User: The target is a K-box domain-containing protein from Solanum chilense.

Target sequence: MDPATTERLSQINQRILNVENERRERQQKLHAFLEHVPAVFPELVEQRIQQLLNQIQTLEEEGRTLSRDKEDLIVRMAFRIRGGNN

Starting antibody Fv, numbered sequentially along each chain: VH: QVQLVQSGAEVKKPGSSVKVSCKASGGTSGIQIISWVRQAPGQGLEWMGWILIQLGITNYAQKFQGRVIITADESSNTAYMELNSLKSEDTAVYYCAKLLTRSDYYPDPSASFAHLIWGQGTMVTVSS VL: DIVLTQTPLSLPVSLGDQASISCRSSQSLLYSNGESLLHWYLQKPGQSPKLLIYKASNRFSGVPDRFSGSGSGTDFTLKISRVEAEDLGVYFCSQRLRGFRATFGAGTKLELK

Modelled complex:
């Protein structure tokens, strides 16, 4: 396995972990907010909930893209290894 | 306008389970919080729990913790309430109610987060 | 947590009478904006509850002006100036100060003498 491919796989793995941690943090914030709605104007409450929902959806999409990129890289690596044994 | 339509009446034996559905229509953008409330014959209203449909986040009243399961299907905008280990005292009308938000309520946004729209109710009778 | 106590539990009236229903909260229902988050519903026989008054004193759209709400903090009153037949049923006060859990008073049955 060439060093550049190994480094790219490591970078993708780190980004996947970071994205999942950010997603989990946002979901925890939303859950806590839903349990203890602060005494503020209703429109600000609605805006905050929608903001967190949007952030969670964006992180979920980014995670799916990274997982696809990782899978594609692993498949390409497997073909190189098999072809090299010829 | 928001409407909530619930599944039909059910007769159940003690020890069994019931699952009531609640389909929301007419206001699907924005925040979707559905609550479940029951009313025993001749008695008041008792809150059971709520669900945020978009993420399946739930909160249950302590009295029902362990016996109630609230779920949702976002694609059909439908919430479900399942009550297990039924007893005769669970005989009641079960209501779903949707919390109206500013996106749901054009004529008077000052009523947002104050107003529940109620389904028609589902009678569940538990008898031997 | 927050308990709502309604009085009376039964209120017999004649048509045309004035009616008054009390709701007392175990905790203040004042929100940060100075509004009291106490709401009134009417449940007619065989029907689901319908909103009458929100935030203590605001009549919901389509509610006749013979209905009025008053009070702030912990002590609230619903008044009907001249009771009509369609006003008969059970009146509930309700609150949702924190989170999305609502609590309800036990109800006041408005019925003919």
């Amino acid at each position: 396995m060439d060093p550049a491919t190994t480094e790219r796989l490591s970078q993708i793995n780190q980004r996947i972990l970071n994205v999942e941690n950010e997603r989990r943090e946002r979901q925890q914030k939303l859950h806590a907010f839903l349990e203890h709605v602060p005494a503020v104007f209703p429109e600000l409450v609605e805006q905050r909930i929608q903001q967190l929902l949007n952030q969670i959806q964006t992180l979920e999409e980014e995670g799916r893209t990274l997982s696809r990129d990782k899978e594609d890289l692993i498949v390409r690596m497997a073909f190189r290894i098999r072809g090299g044994n010829n | 306008q928001v409407q909530l339509v619930q599944s039909g009446a059910e007769v159940k034996k003690p020890g069994s389970s019931v699952k009531v559905s609640c389909k929301a229509s007419g206001g699907t953008s924005g925040i979707q919080i559905i609550s479940w409330v029951r009313q025993a014959p001749g008695q008041g209203l008792e809150w059971m729990g709520w669900i945020l449909i978009q993420l399946g986040i739930t909160n249950y009243a302590q009295k029902f913790q362990g016996r109630v399961i609230i779920t949702a299907d976002e694609s059909s905008n439908t919430a479900y309430m399942e009550l297990n280990s039924l007893k005769s005292e669970d005989t009641a009308v079960y209501y779903c109610a949707k919390l109206l938000t500013r996106s749901d309520y054009y004529p008077d946004p000052s009523a947002s987060f104050a107003h529940l729209i109620w389904g028609q109710g589902t009678m569940v009778t538990v008898s031997s | 947590d927050i308990v709502l106590t309604q009085t009376p539990l039964s209120l017999p009236v004649s048509l045309g009478d004035q009616a008054s229903i009390s709701c007392r909260s175990s905790q203040s229902l004042l929100y940060s904006n100075g509004e009291s988050l106490l709401h009134w519903y009417l449940q007619k026989p065989g029907q689901s509850p319908k909103l009458l008054i929100y935030k203590a004193s605001n009549r919901f759209s389509g509610v006749p002006d013979r209905f009025s709400g008053s009070g702030s903090g912990t002590d609230f009153t619903l008044k009907i100036s001249r009771v009509e037949a369609e006003d008969l049923g059970v009146y509930f006060c309700s609150q949702r100060l924190r989170g999305f859990r609502a609590t309800f008073g036990a109800g006041t049955k408005l019925e003919l003498k």

Every structure and binding effect discussed here is computed, not measured.

What is the expected affinity change for heavy-chain Ile33Pro with light-chain Tyr31Met and Ser32Arg?

Model: A large decrease. In the starting design, light-chain Tyr31 and Ser32 in CDR-L1 pack against the target's Pro38 to Val40 loop and hydrogen-bond to its backbone, while heavy-chain Ile33 grazes target Leu34. The variant cannot be placed reliably, so its contacts are unknown. The starting design remains the template, the best so far, on which the next step builds.

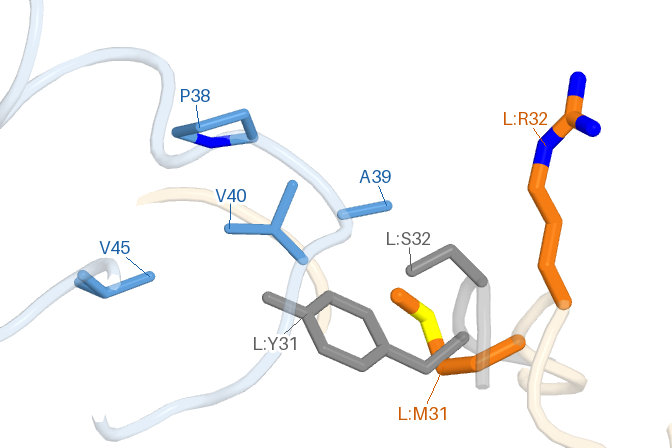
Light-chain Tyr31Met and Ser32Arg are overlaid on the earlier pose, with old side chains gray, new ones orange, and target Pro38, Ala39, Val40 and Val45 blue. Throughout, dashed lines are the polar contacts of just the one model drawn; only those that persist from model to model count as bonds in the text.

User: What's the binding outcome of heavy-chain Ile57Val with light-chain Tyr31Arg and Ser32Lys?

Model: A predicted reduction. This replaces the same loop-binding pair and shortens heavy-chain Ile57, which rests on target Leu30 and His31. Two positive side chains may suit the largely nonpolar target loop poorly, but there is no trustworthy pose to check.

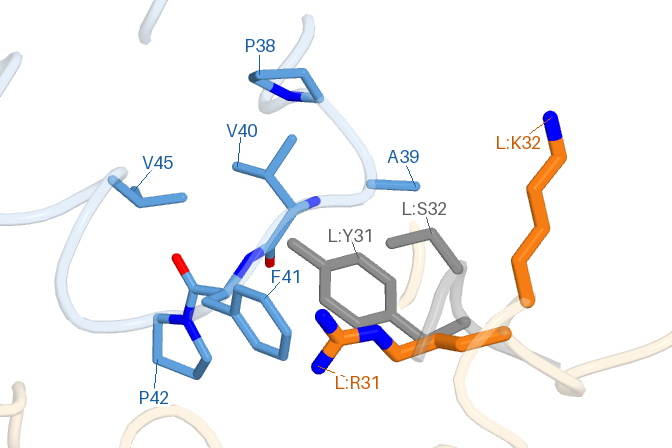
Light-chain Tyr31Arg and Ser32Lys are overlaid on the earlier pose beside target Pro38 to Pro42.

User: Do heavy-chain Leu52Ala, Ile57Asn and Phe113Leu together compromise binding relative to the template?

Model: Yes, predicted binding falls sharply. In the template, heavy-chain Phe113 covers target Pro42, Val45 and Glu46, while heavy-chain Ile57 and, more loosely, Leu52 meet the patch around target Leu30. All three mutations remove hydrophobic surface, a plausible cause, though the variant's placement is too uncertain to show new contacts.

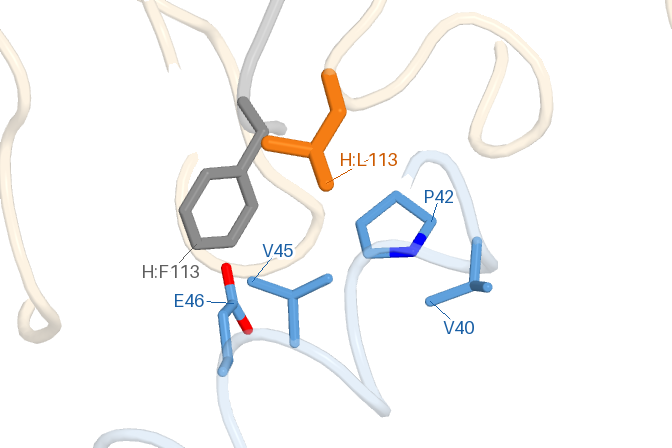
Heavy-chain Phe113Leu is shown with target Val40, Pro42, Val45 and Glu46.

User: Is heavy-chain Leu55Val favourable or unfavourable for binding?

Model: Favourable, by prediction. Both side chains at this CDR-H2 position lie against target Leu53 and Ile56, so the contacts don't explain the gain. The shorter, branched valine may simply fit this helical surface more easily. It joins the template.

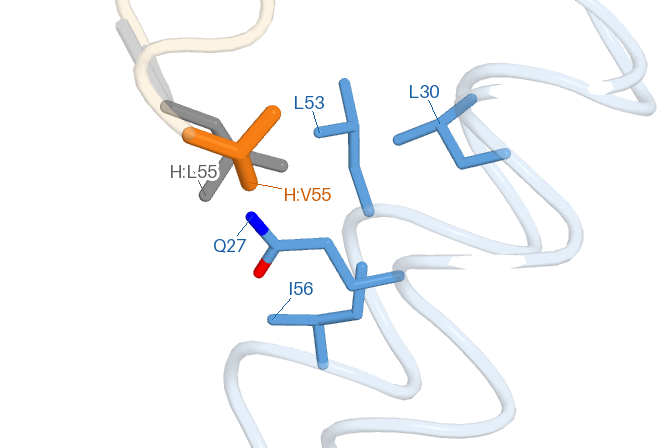
Heavy-chain Leu55Val is shown with target Gln27, Leu30, Leu53 and Ile56.

User: What affinity change is expected for heavy-chain Ile57Asn alone?

Model: A decrease. Isoleucine packs against target Gln27, Leu30, His31 and Leu34, whereas asparagine only hydrogen-bonds to Gln27, at its side chain and backbone. Those bonds apparently do not repay the lost hydrophobic packing. The backbone of heavy-chain Ser103 also loses its hydrogen bond to target Glu46.

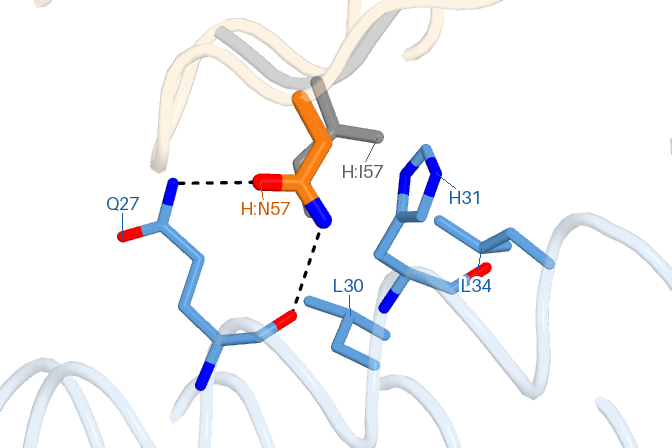
Heavy-chain Ile57Asn appears beside target Gln27, Leu30, His31 and Leu34.

User: What's the binding outcome of light-chain Tyr31Leu?

Model: No meaningful shift is predicted, so the template stays. Tyrosine spans target Pro38, Ala39 and Val40, while leucine reaches only Ala39, and the heavy-chain Ser103 bond to target Glu46 disappears. Neither the ring nor that bond seems essential.

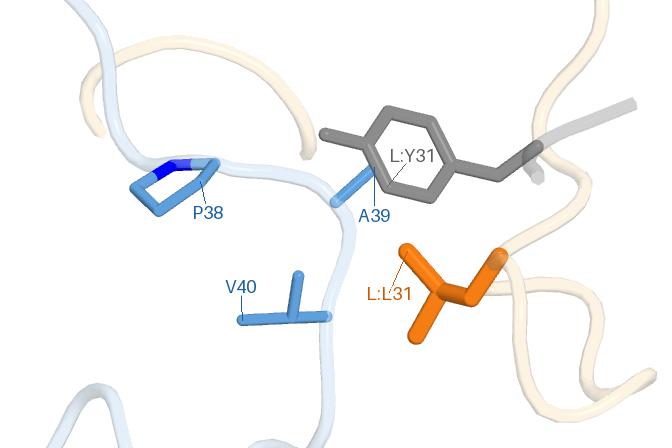
Light-chain Tyr31Leu is shown with target Pro38, Ala39 and Val40.

User: Does heavy-chain Arg102Lys compromise binding?

Model: No, it is predicted to roughly match the template, which keeps arginine. In CDR-H3, the arginine lies against target Glu43 and Glu46 and bonds to Glu46 through its backbone. Lysine forms a salt bridge with Glu43 but leaves Glu46, and the two effects may cancel.

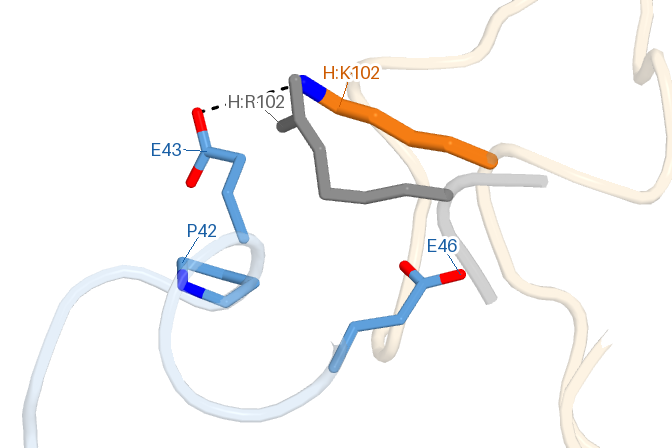
Heavy-chain Arg102Lys appears with target Pro42, Glu43 and Glu46.

User: State whether heavy-chain Ile57Gln and Arg102His with light-chain Asn33Met are favourable or unfavourable.

Model: Unfavourable for computed binding. Heavy-chain His102 preserves the arginine's contacts, and light-chain position 33 has no stable contact before or after. Heavy-chain Gln57 touches and hydrogen-bonds to target His31 but gives up Gln27, Leu30 and Leu34. That resembles the asparagine result and is the likeliest cause, although this step doesn't isolate it.

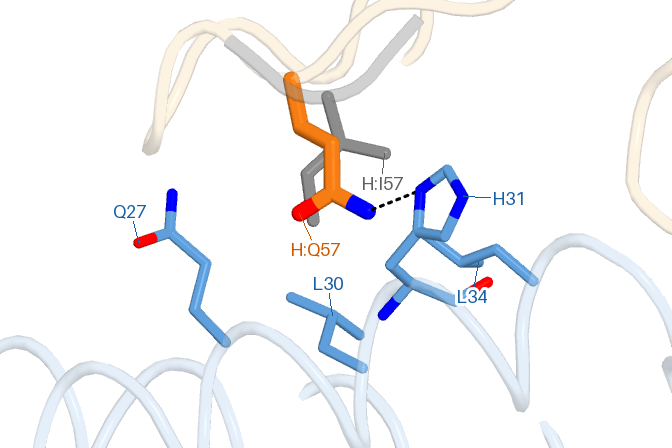
Heavy-chain Ile57Gln is shown with target Gln27, Leu30, His31 and Leu34.

User: What is the expected affinity change for heavy-chain Gly30Gln with Leu52Tyr?

Model: A large decrease. Heavy-chain position 30 only brushes target Gln50 either way, but position 52 moves from target Leu30 to Leu34 and Ile49. Despite some new contacts elsewhere, heavy-chain Gln54 and Val55 lose target Leu53 and Ile56 respectively, and heavy-chain Thr101 loses its hydrogen bond to target Glu46. The bulky tyrosine may be displacing CDR-H2.

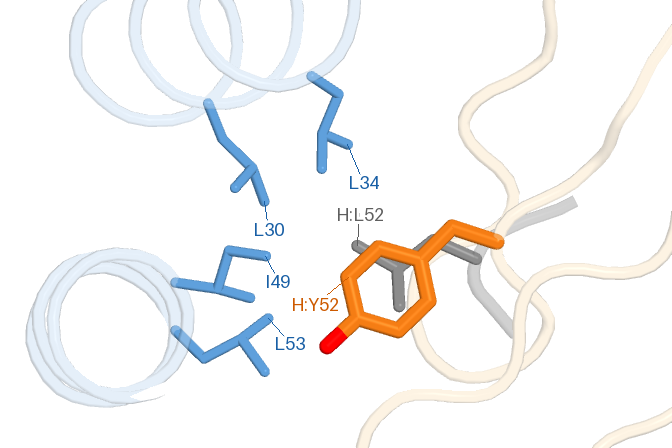
Heavy-chain Leu52Tyr appears among target Leu30, Leu34, Ile49 and Leu53.

User: What does light-chain Asn33Ser do to binding?

Model: Nothing meaningful in the prediction, and it isn't kept. Serine touches target Phe41, whereas the template's asparagine has no lasting contact. So small a polar side chain probably buries too little of the ring to matter.

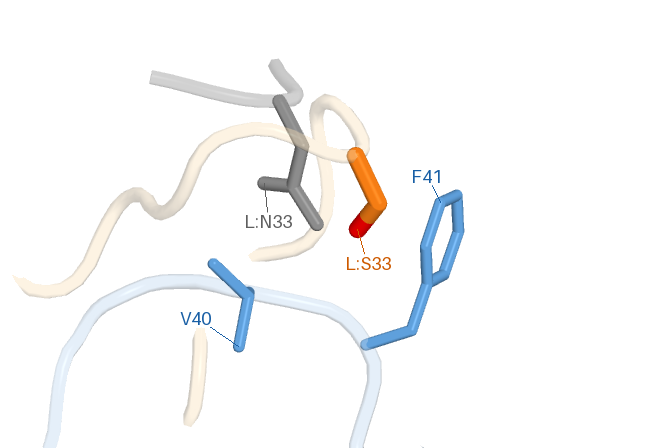
Light-chain Asn33Ser is shown with target Val40 and Phe41.

User: Does heavy-chain Leu52Ala with Asn59Phe compromise binding?

Model: Yes, severely in the model. Heavy-chain Phe59 reaches target His31 and Glu35, which asparagine did not hold. However, heavy-chain Ala52 loses target Leu30 and only skims Leu34, while heavy-chain Val55 comes off target Leu53 and other contacts shift. Alanine may leave a hollow in the hydrophobic patch, though either mutation could be responsible.

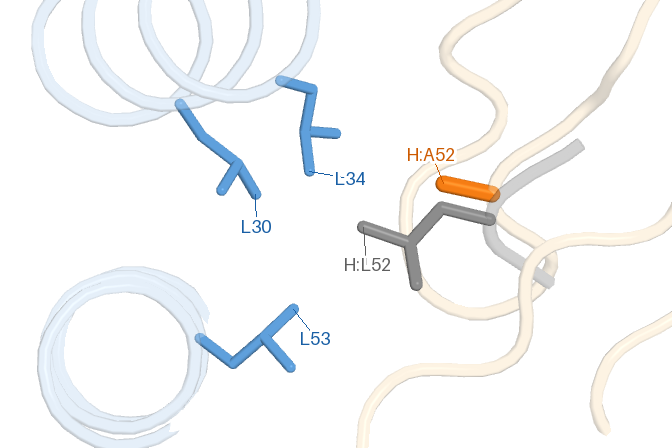
Heavy-chain Leu52Ala appears with target Leu30, Leu34 and Leu53.

User: Is heavy-chain Ser112Ala with light-chain Asn33Tyr and Gly99Asn favourable or unfavourable?

Model: Neither; predicted binding looks neutral, and the template stands. Heavy-chain position 112 stays out of steady contact, while light-chain Tyr33 gains target Phe41. Light-chain Gly99 bonds backbone to backbone with target Val37, and its replacement bonds to the backbone of both Glu35 and Val37. The heavy-chain Ser103 bond is lost again. Added contacts need not bring a net gain.

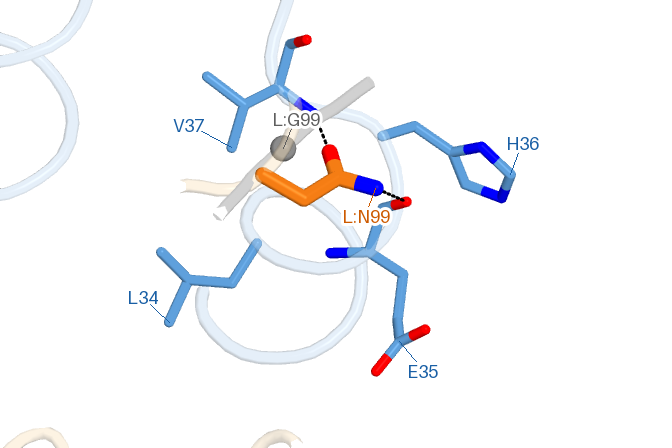
Light-chain Gly99Asn is shown beside target Leu34 to Val37.

User: What affinity change is expected for light-chain Tyr31His with Leu37Val?

Model: None to speak of, so neither is retained. Histidine keeps target Val40 and trades Pro38 and Ala39 for Phe41, while light-chain Val37 newly covers target Ala39. Elsewhere, heavy-chain Ser112 gains target Pro42 and light-chain Phe100 loses target Ile49. The packing seems merely redistributed.

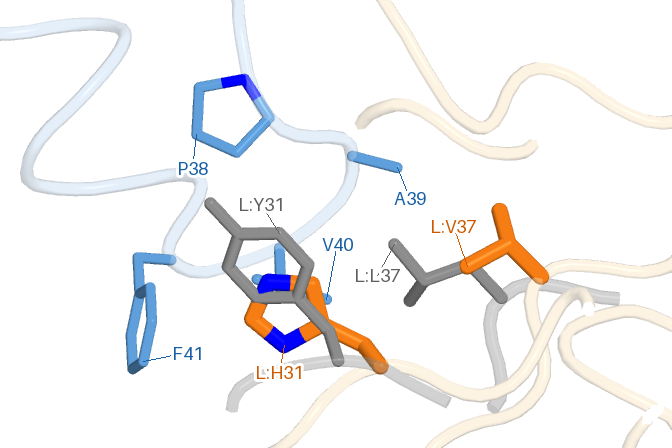
Light-chain Tyr31His and Leu37Val appear with target Pro38 to Phe41.

User: What's the binding outcome of light-chain Arg96Gln with Gly99Asn?

Model: A predicted improvement, and both CDR-L3 mutations enter the template. Where glycine bonded only to target Val37, asparagine bonds to the backbone of Glu35 and Val37 and also rests against Glu35. The heavy-chain Ser103 bond drops out here too.

Light-chain position 96 holds no steady contact as either residue. Since Gly99Asn also appears in a neutral step, Arg96Gln may help indirectly, but neither is tested alone.

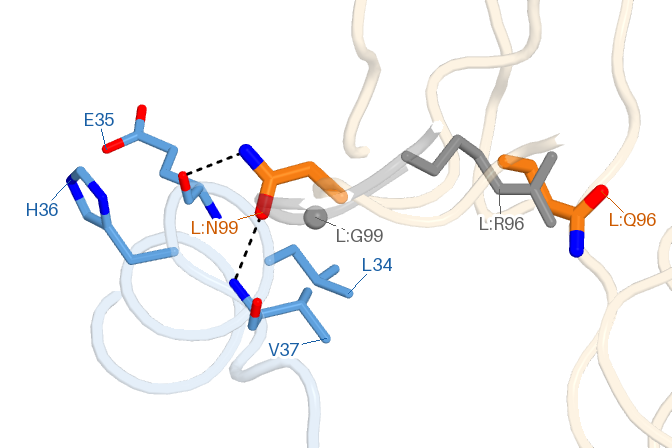
Light-chain Gly99Asn and Arg96Gln are shown with target Leu34 to Val37.

User: Do heavy-chain Thr101Lys and Phe113Asn with light-chain Asn99Leu compromise binding relative to this template?

Model: Yes, they are predicted to weaken it. Heavy-chain position 101 meets target Glu46 either way, but heavy-chain Asn113 scarcely reaches the surface of target Pro42, Val45 and Glu46 that phenylalanine covered. Light-chain Leu99 exchanges asparagine's hydrogen bonds for packing against target Pro42 and Val45, and heavy-chain Arg102 loses its backbone bond to target Glu46. Removing the aromatic ring plausibly contributes.

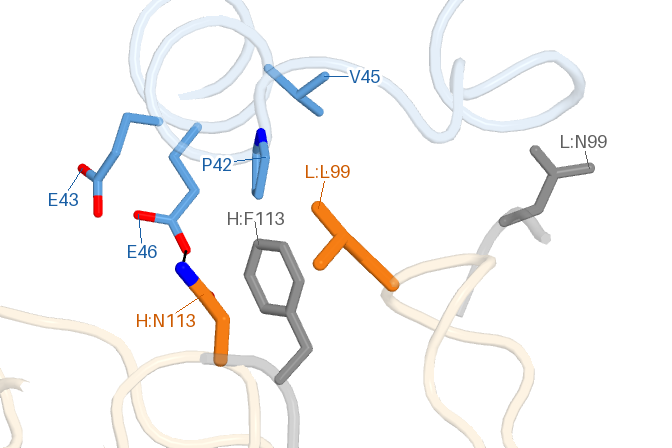
Light-chain Asn99Leu and heavy-chain Phe113Asn appear with target Pro42, Glu43, Val45 and Glu46, with the old binder overlaid on the new pose.

User: State whether heavy-chain Ile57Leu, Asn59Met and Ser112Lys are favourable or unfavourable together.

Model: Strongly unfavourable for modelled binding. Heavy-chain Leu57 keeps target Leu30 and His31 but swaps Leu34 for Gln27. Heavy-chain position 59 goes from grazing target Leu34 to packing against Glu35, and heavy-chain Lys112 finds no stable partner where serine brushed target Pro42. Heavy-chain Phe113 also loses target Val45, and light-chain Asn99 its bond to target Val37, suggesting a disturbance across the interface.

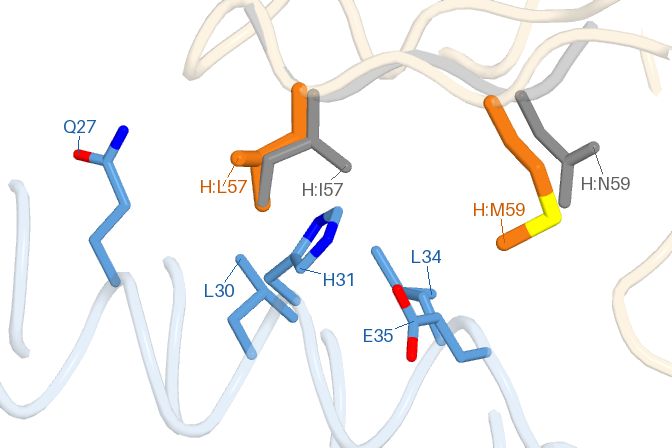
Heavy-chain Ile57Leu and Asn59Met are shown with target Gln27, Leu30, His31, Leu34 and Glu35.

User: What is the expected affinity change for heavy-chain Ser112Arg with light-chain Tyr31Leu and Arg98Leu?

Model: An increase, and all three join the template. Unlike serine, heavy-chain Arg112 lies against target Glu46 and forms a salt bridge with it. Light-chain Leu98 replaces an unengaged arginine and settles onto the nonpolar target residues Val37, Ala39, Pro42 and Val45.

Light-chain Leu31 keeps target Pro42 but not Ala39 or Val40, and light-chain Asn99 loses its hydrogen bonds to the target. Tyr31Leu is neutral alone on an earlier template, so the other two mutations probably supply the gain, in unknown shares.

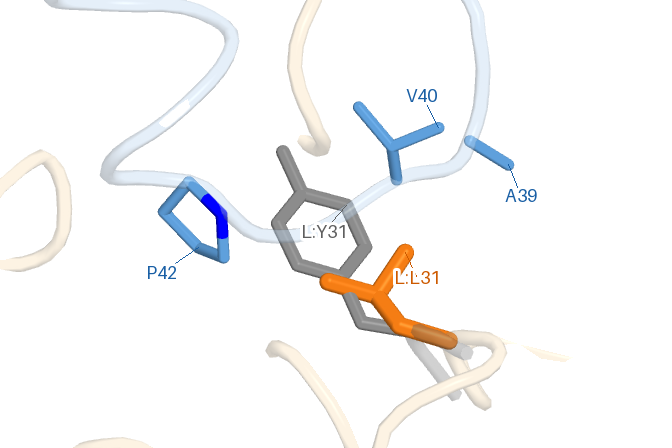
Light-chain Tyr31Leu appears with target Ala39, Val40 and Pro42.

User: What's the binding outcome of heavy-chain Ile31Val and Thr58Ser with light-chain Asn33Asp?

Model: A predicted reduction, leaving the template unchanged. Heavy-chain Val31 keeps target Ile49 and Gln50 and adds a backbone bond to Gln50, but loses Glu46. Heavy-chain position 58 loses a faint touch on target Glu35, and light-chain position 33 stays on target Phe41. Light-chain Asn99 regains its bonds, while light-chain Leu98 slips off target Val37 and Pro42. The cost may lie in lost packing or in placing a charge against a nonpolar ring.

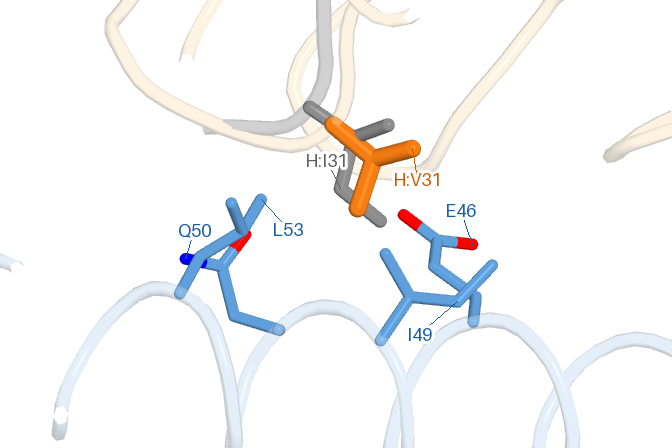
Heavy-chain Ile31Val is shown with target Glu46, Ile49, Gln50 and Leu53.

User: Which design comes out best overall?

Model: The current template, carrying heavy-chain Leu55Val and Ser112Arg with light-chain Tyr31Leu, Arg96Gln, Arg98Leu and Gly99Asn. It is predicted to bind far better than the start, with moderate confidence in the modelled interface.

Its sequence: VH: QVQLVQSGAEVKKPGSSVKVSCKASGGTSGIQIISWVRQAPGQGLEWMGWILIQVGITNYAQKFQGRVIITADESSNTAYMELNSLKSEDTAVYYCAKLLTRSDYYPDPSARFAHLIWGQGTMVTVSS VL: DIVLTQTPLSLPVSLGDQASISCRSSQSLLLSNGESLLHWYLQKPGQSPKLLIYKASNRFSGVPDRFSGSGSGTDFTLKISRVEAEDLGVYFCSQQLLNFRATFGAGTKLELK

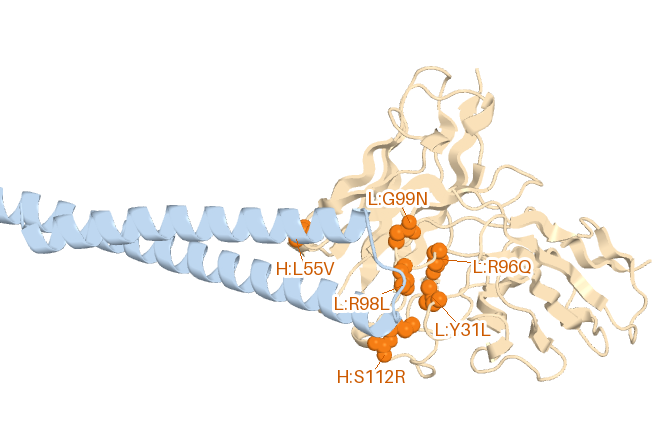
The whole final complex shows the target in pale blue and the binder in pale orange, with side chains that differ from the start as orange spheres.

User: What does this target want from a binder?

Model: The predictions favour closely fitted hydrophobic side chains against the helical patch of target Leu30, Leu34, Leu53 and Ile56, supplied by heavy-chain Trp50, Leu52, Val55 and Ile57. Around target Glu46, they favour the ring of heavy-chain Phe113, packing from heavy-chain Ile31, a backbone bond from heavy-chain position 102 and, probably, the salt bridge from heavy-chain Arg112. The nonpolar surface from target Val37 to Val45 appears to suit leucine at light-chain position 98, while light-chain positions 31 and 33 tolerate several side chains.

The predictions argue against polar amides at heavy-chain position 57, even when they add hydrogen bonds. Less certainly, because the mutations come in combinations, they also argue against shrinking or enlarging heavy-chain Leu52, removing the ring of heavy-chain Phe113, putting large hydrophobic residues at heavy-chain position 59, and adding charges at light-chain positions 31 to 33.